A tryptophan on a loop marked one edge of the binding site on this target, a bacterial H-NS histone family protein. Beside it lay a helical, largely hydrophobic surface fringed with charges. The starting design was a 64-residue helical minibinder.

Target sequence: MAKEKKVETEQQKVQTAITELTLEDLVALKTDVESLIKQRQREFKKDIYNQMLSLAQDAGFESVEAFISWQGRSPRSDKGVRLPPKYCNPGNPKQTWSGKGRKPLWVMDHLQQGGKIEDLEIS

Starting binder: SSLEEKAVRFMRSAAEFAPESDDPDFDDMIAHLAAIIFIFLRRRGGPSEELERAFEELLRAIRR

Computed backbone of the complex, before any changes:
């Protein structure tokens, strides 16, 4: 169709133009082409990384690295349960915390709403 | 799903450029994330035939 026909015509034009260049012009063109290739590779990597970040965020992860480290657990949770849980989110019992290390977001939200840590203890 | 459509687009974009890539560490990260996405979607109901094809094309492009 028009796109395919245009591509073939443009390819023939480029081939003819390159054949007519002097050696000096070919050397200069090579340098310019190399620079453009590097620039487009840099732009492509940026675009691909942005796509990876968007995928990670849609899947519920904070970063590409967090998604790559995923092994079937909920996003933003610690790497498996290593200590017995001491606290539990009453609205979501699968969310537990040992009391050691960084406070989970659900614990911080409870405290920021004026709750006490004792409210979350598992009896 | 929207996540699966983005995954297919990502894998096709990466496969298209992989032969021109000059950064093997970035290529490794792409392949690793693609595998993780594939596993993630498999556990949520299985990937589409389109995603499977895009994943295979990406791996072939990177390994060459």
């Amino acid at each position: 169709m028009a796109k395919e026909k245009k591509v073939e015509t443009e390819q023939q034009k480029v081939q003819t133009a390159i054949t007519e260049l002097t050696l000096e012009d070919l050397v200069a063109l090579k340098t310019d082409v190399e620079s453009l290739i590097k620039q487009r590779q840099r732009e492509f990597k940026k675009d691909i990384y942005n796509q990876m970040l968007s995928l990670a965020q849609d899947a519920g992860f904070e970063s590409v690295e967090a998604f790559i480290s995923w092994q079937g657990r909920s996003p933003r949770s610690d790497k498996g349960v290593r200590l017995p849980p001491k606290y539990c989110n009453p609205g979501n019992p699968k969310q537990t915390w040992s009391g050691k290390g960084r406070k989970p977001l659900w614990v911080m939200d409870h405290l920021q709403q004026g709750g006490k840590i004792e409210d979350l203890e598992i009896s | 799903s929207s996540l699966e459509e983005k995954a297919v687009r990502f894998m096709r974009s990466a496969a298209e450029f992989a032969p021109e890539s000059d950064d093997p560490d970035f290529d490794d990260m792409i392949a690793h994330l693609a595998a993780i996405i594939f596993i993630f979607l498999r556990r949520r109901g299985g990937p589409s035939e389109e995603l499977e094809r895009a994943f295979e094309e990406l791996l072939r492009a990177i390994r060459r």

All structures and outcomes below were predicted by computation, and none was tested at the bench. Every substitution was in the binder, and each variant was built on the running best, initially the starting design.

## Variant 1

A14V replaced an alanine that grazed target F44 and I48, D23N an aspartate paired with target K45, and F26Y a ring lying against target K45, I48, Y49 and M52. The predicted outcome for target engagement was a large loss. No reliable pose emerged, so the cause stayed open; a lost salt bridge or a buried hydroxyl might have contributed.

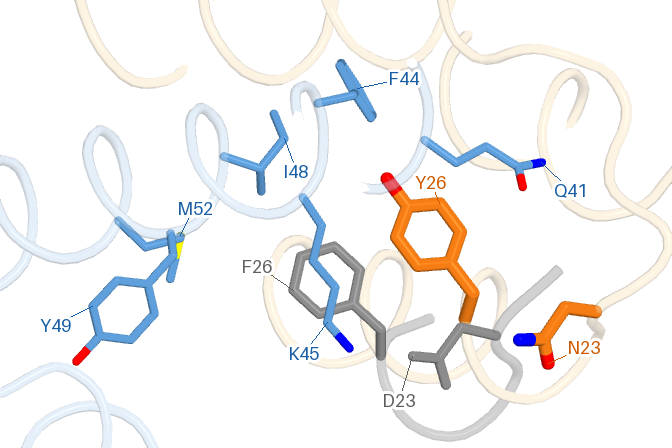
F26Y and D23N near target K45, I48, Y49 and M52, with old side chains gray, new ones orange and target residues blue. Dashes in these pictures mark polar contacts in a single prediction; the description keeps to bonds found in a majority of the models.

## Variant 2

S13R altered a serine that brushed target F44, I48 and Q51, and L33F a leucine resting on target M52, F67 and I68. Benchmarked against the running best, the variant ranked higher for predicted binding, and both substitutions were carried forward. R13 formed a salt bridge with target D47 and touched I48, while F33 added target L55, A56 and V64 to the leucine's contacts. The larger ring probably filled this hydrophobic patch better, although neither substitution was tested alone.

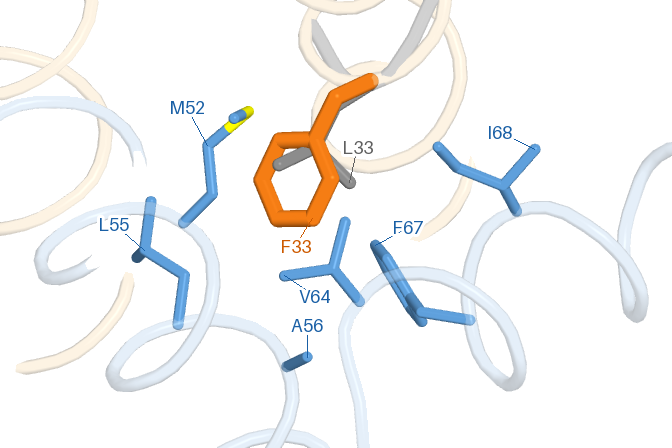
L33F among target M52, L55, A56, V64, F67 and I68.

## Variant 3

I39L in helix 2 and G45Q in a loop changed positions without persistent target contacts. Swapping them in left an about equally good binder in the model. The pose shifted, but neither new residue engaged the target.

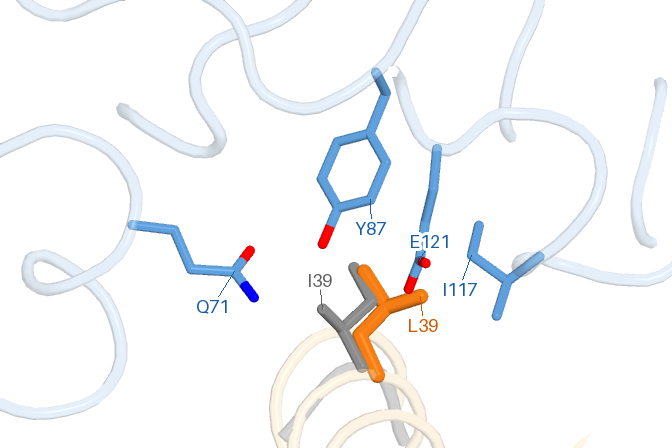
I39L with target Q71, Y87, I117 and E121.

## Variant 4

R13N removed the arginine contacting target D47 and I48, and R44I one with no steady partner. The computed annotation was roughly affinity-neutral. N13 hydrogen-bonded to target Q51, perhaps offsetting the lost salt bridge.

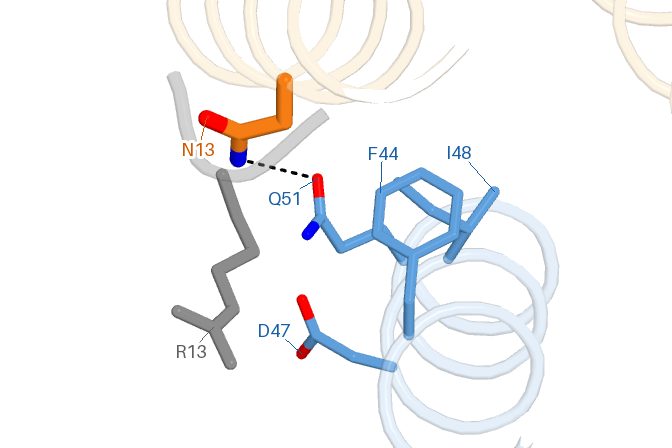
R13N beside target F44, D47, I48 and Q51.

## Variant 5

In helix 1, E4K changed a residue free of lasting contacts, and R9Y one that skimmed target Q51. Basically, the pair pushed predicted binding almost nowhere. Y9 settled against target Q51, apparently adding little on that polar side chain.

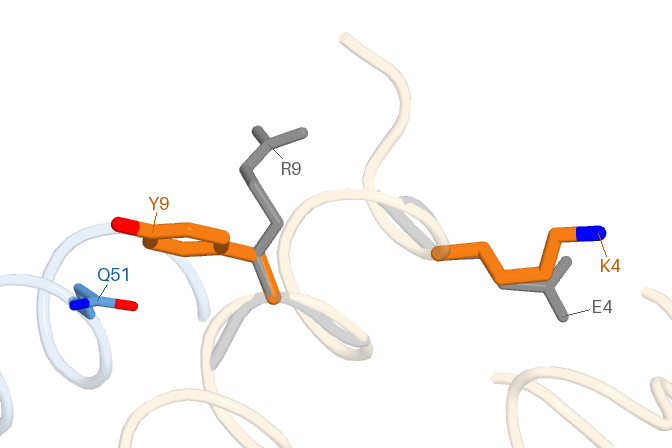
R9Y and E4K with target Q51.

## Variant 6

R13N again removed the partner of target D47 and I48, while E20S changed a loop residue with a backbone hydrogen bond to target Q41. The modelled outcome for engagement was essentially no change. N13 bonded to target Q51, and S20 kept the backbone bond, which evidently needed no glutamate.

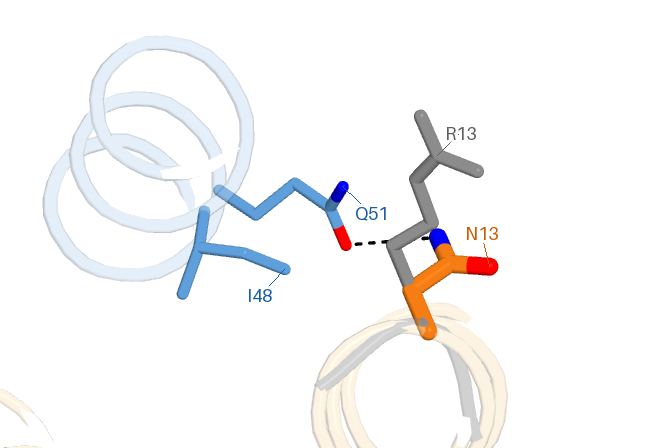
R13N near target I48 and Q51.

## Variant 7

K6G removed a lysine that bonded to target S54 and D58 and lay on L55. E20D changed the backbone partner of target Q41, and R43H a residue glancing off target W70. Against the running best, the variant ranked about equally for predicted binding. G6 scarcely reached the target, D20 kept the backbone bond, and H43 leaned on target W70. Added packing there and elsewhere may have balanced the lost lysine.

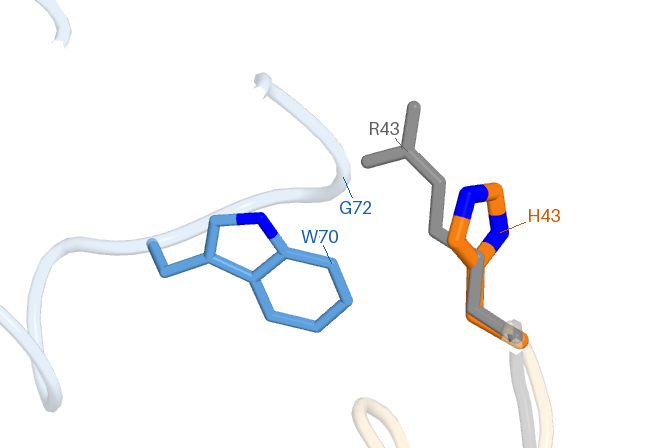
R43H beside target W70 and G72.

## Variant 8

F10I, I30A and F40S shrank hydrophobic residues. F10 had covered target I48, Q51, M52 and L55; I30 met target I48; and F40 met target A59, F67 and W70. The swaps left a far weaker predicted binder. In a shifted pose, I10 lost target I48, A30 only brushed target M52, and S40 disengaged. The combined loss of buried surface was the likely cause.

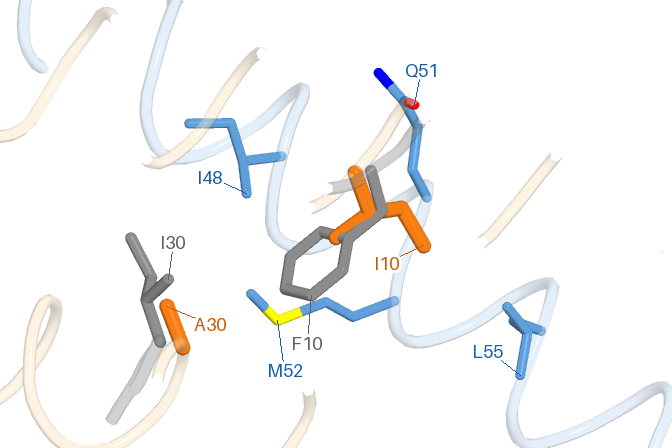
F10I and I30A against target I48, Q51, M52 and L55.

## Variant 9

F10M replaced the ring on target I48, Q51, M52 and L55. D22S removed a partner of target Q41 and K45, and F26L the ring on target K45, I48, Y49 and M52. The predicted annotation was affinity-reducing. M10 kept the same partners, but S22 lost the salt bridge to target K45, and L26 gained target F44 while losing Y49 and M52. That pointed tentatively to positions 22 and 26.

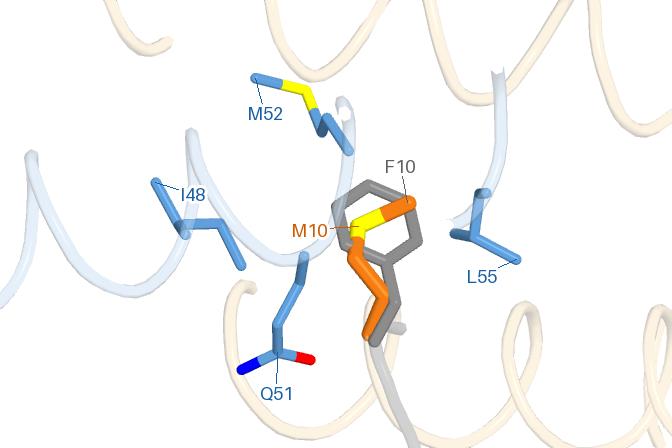
F10M against target I48, Q51, M52 and L55.

## Variant 10

E4A changed an unengaged residue, F10M the ring spanning target I48 to L55, and F17Y a ring on target F44 and I48. In essence, modelled binding stayed put. M10 and Y17 each lost target I48 but kept their other contacts, suggesting that methionine supplied enough hydrophobic bulk at position 10.

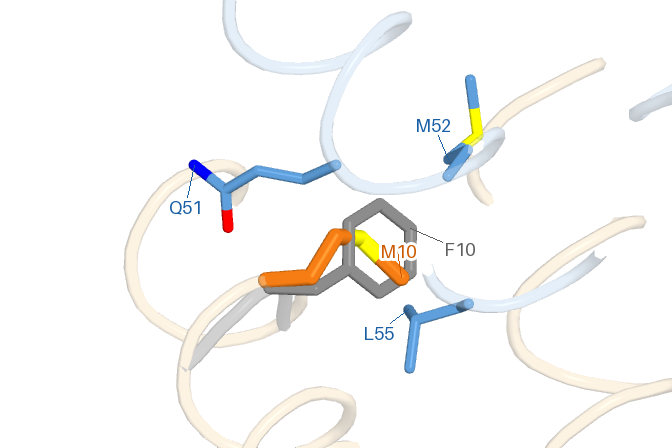
F10M beside target Q51, M52 and L55.

## Variant 11

D22Q neutralised the partner of target Q41 and K45, and F33I removed the ring among target M52, L55, A56, V64, F67 and I68. The computed outcome for engagement was a loss. Q22 made no salt bridge, and I33 reached only target M52, V64 and I68. This fitted a preference for a large ring at 33, though the effects were not separated.

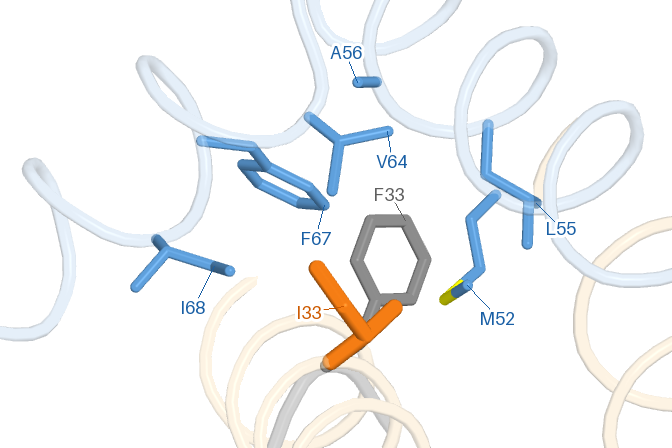
F33I among target M52, L55, A56, V64, F67 and I68.

## Variant 12

F17Y, at the ring on target F44 and I48, came with G46L, at a loop position without steady contacts. Compared with the running best, predicted binding ranked about level. Y17 retained target F44. Binder D22 lost its salt bridge to target K45, hinting that this pairing was dispensable.

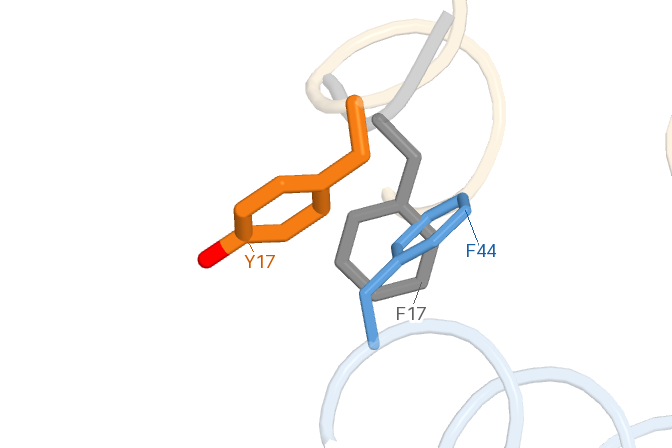
F17Y beside target F44.

## Variant 13

L3M changed a leucine on target L55, R43L an arginine grazing target W70, and G46E an unengaged glycine. Swapping these in left expected binding much the same. M3 moved to target D58 and A59, and L43 rested on target W70, suggesting that these peripheral positions were permissive.

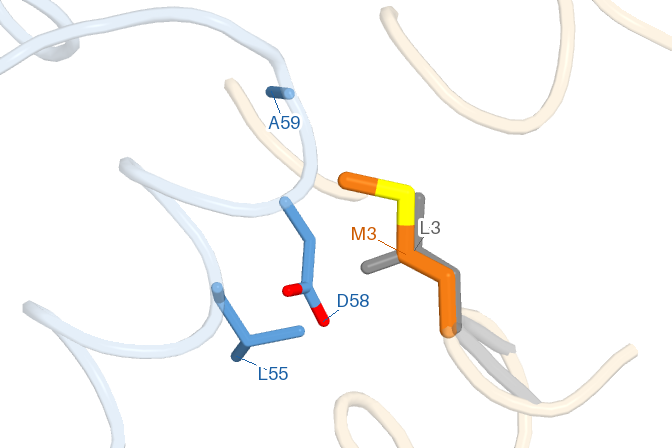
L3M near target L55, D58 and A59.

## Variant 14

K6F replaced the partner of target S54, L55 and D58, D23E lengthened the partner of target K45, and I36D put a charge where isoleucine met target F67 and W70. The modelled annotation was affinity-reducing. The pose moved: F6 packed without the lysine's polar bonds, E23 kept its salt bridge, and binder D22 lost its contacts. D36 paired with target K103 but left W70. Holding a carboxylate against target F67 may have cost more than the new pairing returned.

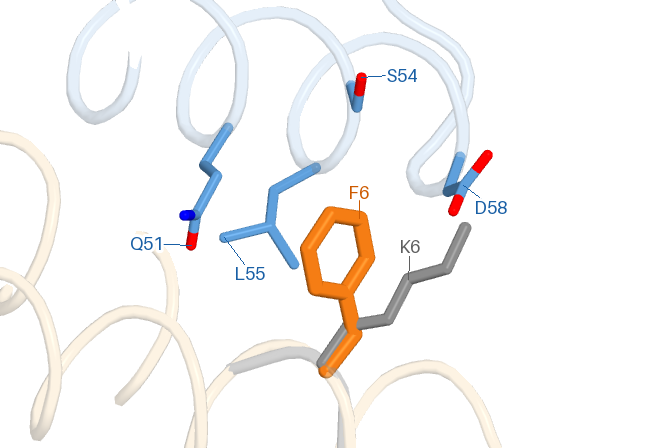
K6F near target Q51, S54, L55 and D58.

## Variant 15

E4G changed a non-contacting residue, D22S the partner of target Q41 and K45, and F26V the ring on target K45, I48, Y49 and M52. Basically, the set pushed predicted binding downward. The pose shifted, S22 disengaged, and V26 reached only target K45. As in variant 9, binder M29 lost target Y49, so the ring at 26 may also have supported neighbouring packing.

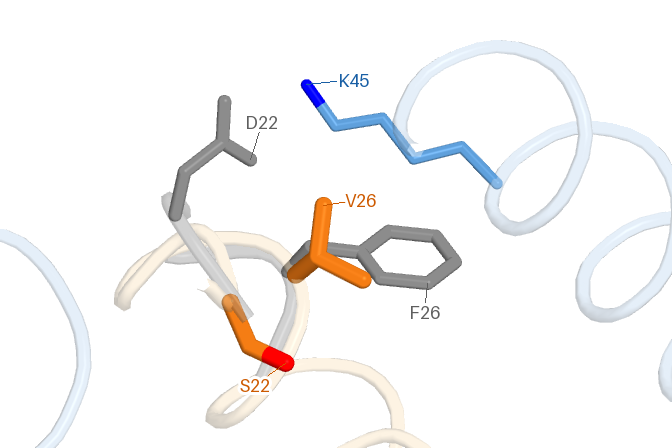
F26V and D22S with target K45.

## Variant 16

H32K and I37Y changed helix 2 residues lying on target I68 and F67, respectively. The predicted outcome for engagement was little change. K32 lost contact, while Y37 kept target F67, reached L55 and hydrogen-bonded to its backbone. Gains and losses plausibly cancelled.

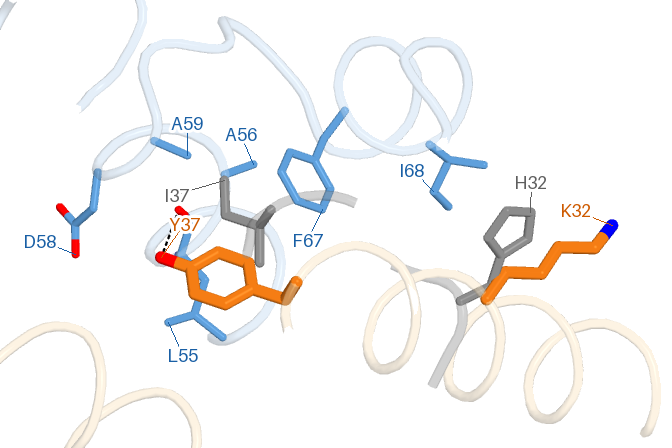
I37Y and H32K near target L55, F67 and I68.

## Variant 17

R13H replaced the partner of target D47 and I48, and G45S an unengaged loop glycine. Benchmarked against the running best, the variant ranked similarly for computed binding. H13 hydrogen-bonded to target D47 and lay against F44 and I48, apparently doing much of the arginine's job.

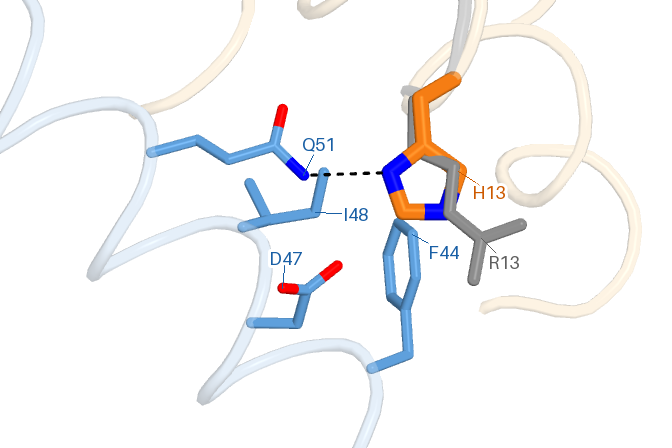
R13H beside target F44, D47, I48 and Q51.

## Variant 18

F17Y changed the ring on target F44 and I48, E20V the backbone partner of target Q41, and I36N the isoleucine on target F67 and W70. Swapping them in left a stronger predicted binder, which became the running best.

In a shifted pose, Y17 added target K45 and V20 added target F44. N36 stayed against both aromatic rings and hydrogen-bonded to target K103 and the backbone of target F67 and I68. Binder H32 also reached target R102 and K103. F17Y had appeared only in neutral variants before, so V20's packing and N36's uncharged, well-bonded amide seemed likelier contributors, though neither was isolated.

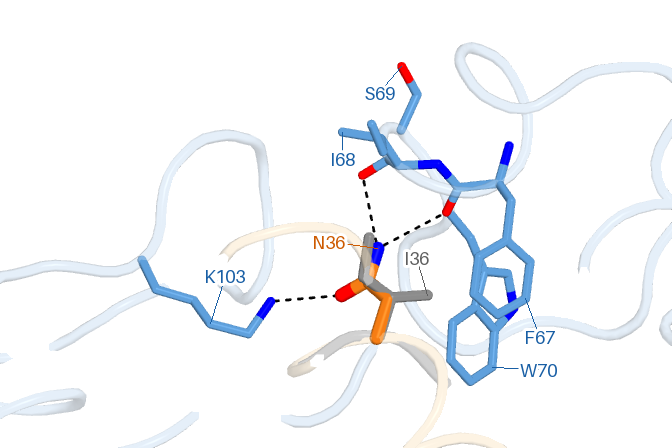
I36N among target F67, I68, S69, W70 and K103.

## Overall best

Variant 18 was the overall best, carrying S13R, F17Y, E20V, L33F and I36N. It ranked above the start for predicted binding, with a confidently modelled interface.

Final binder: SSLEEKAVRFMRRAAEYAPVSDDPDFDDMIAHFAANIFIFLRRRGGPSEELERAFEELLRAIRR

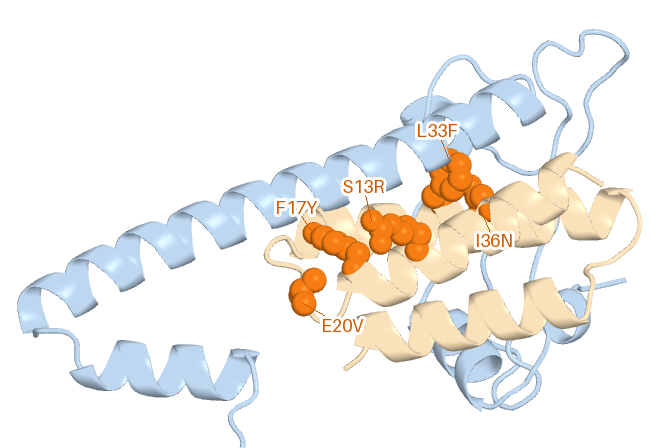
The final complex, with the target pale blue, the binder pale orange and side chains that differ from the start as orange spheres.

## What the target wanted

The predictions favored a bulky hydrophobic core: binder F10, F26 and I30 over target I48 and M52, F33 in the patch around target A56 and V64, and F40 against target F67 and W70. Methionine was tolerated at 10. Every variant replacing F26 or F33, or shrinking I30 and F40, fared worse, though always with other substitutions present.

Around that core, the favored combination had an aromatic residue at 17 and valine at 20 near target F44, acidic residues at 22 and 23 near target lysines, and a neutral hydrogen-bonding amide at 36. Position 13 accepted several polar side chains reaching target D47 or Q51, and changes away from the interface brought no evident gain. The predictions argued against hollowing out the core and, more tentatively, against a hydroxyl on the ring at 26 or a negative charge at 36.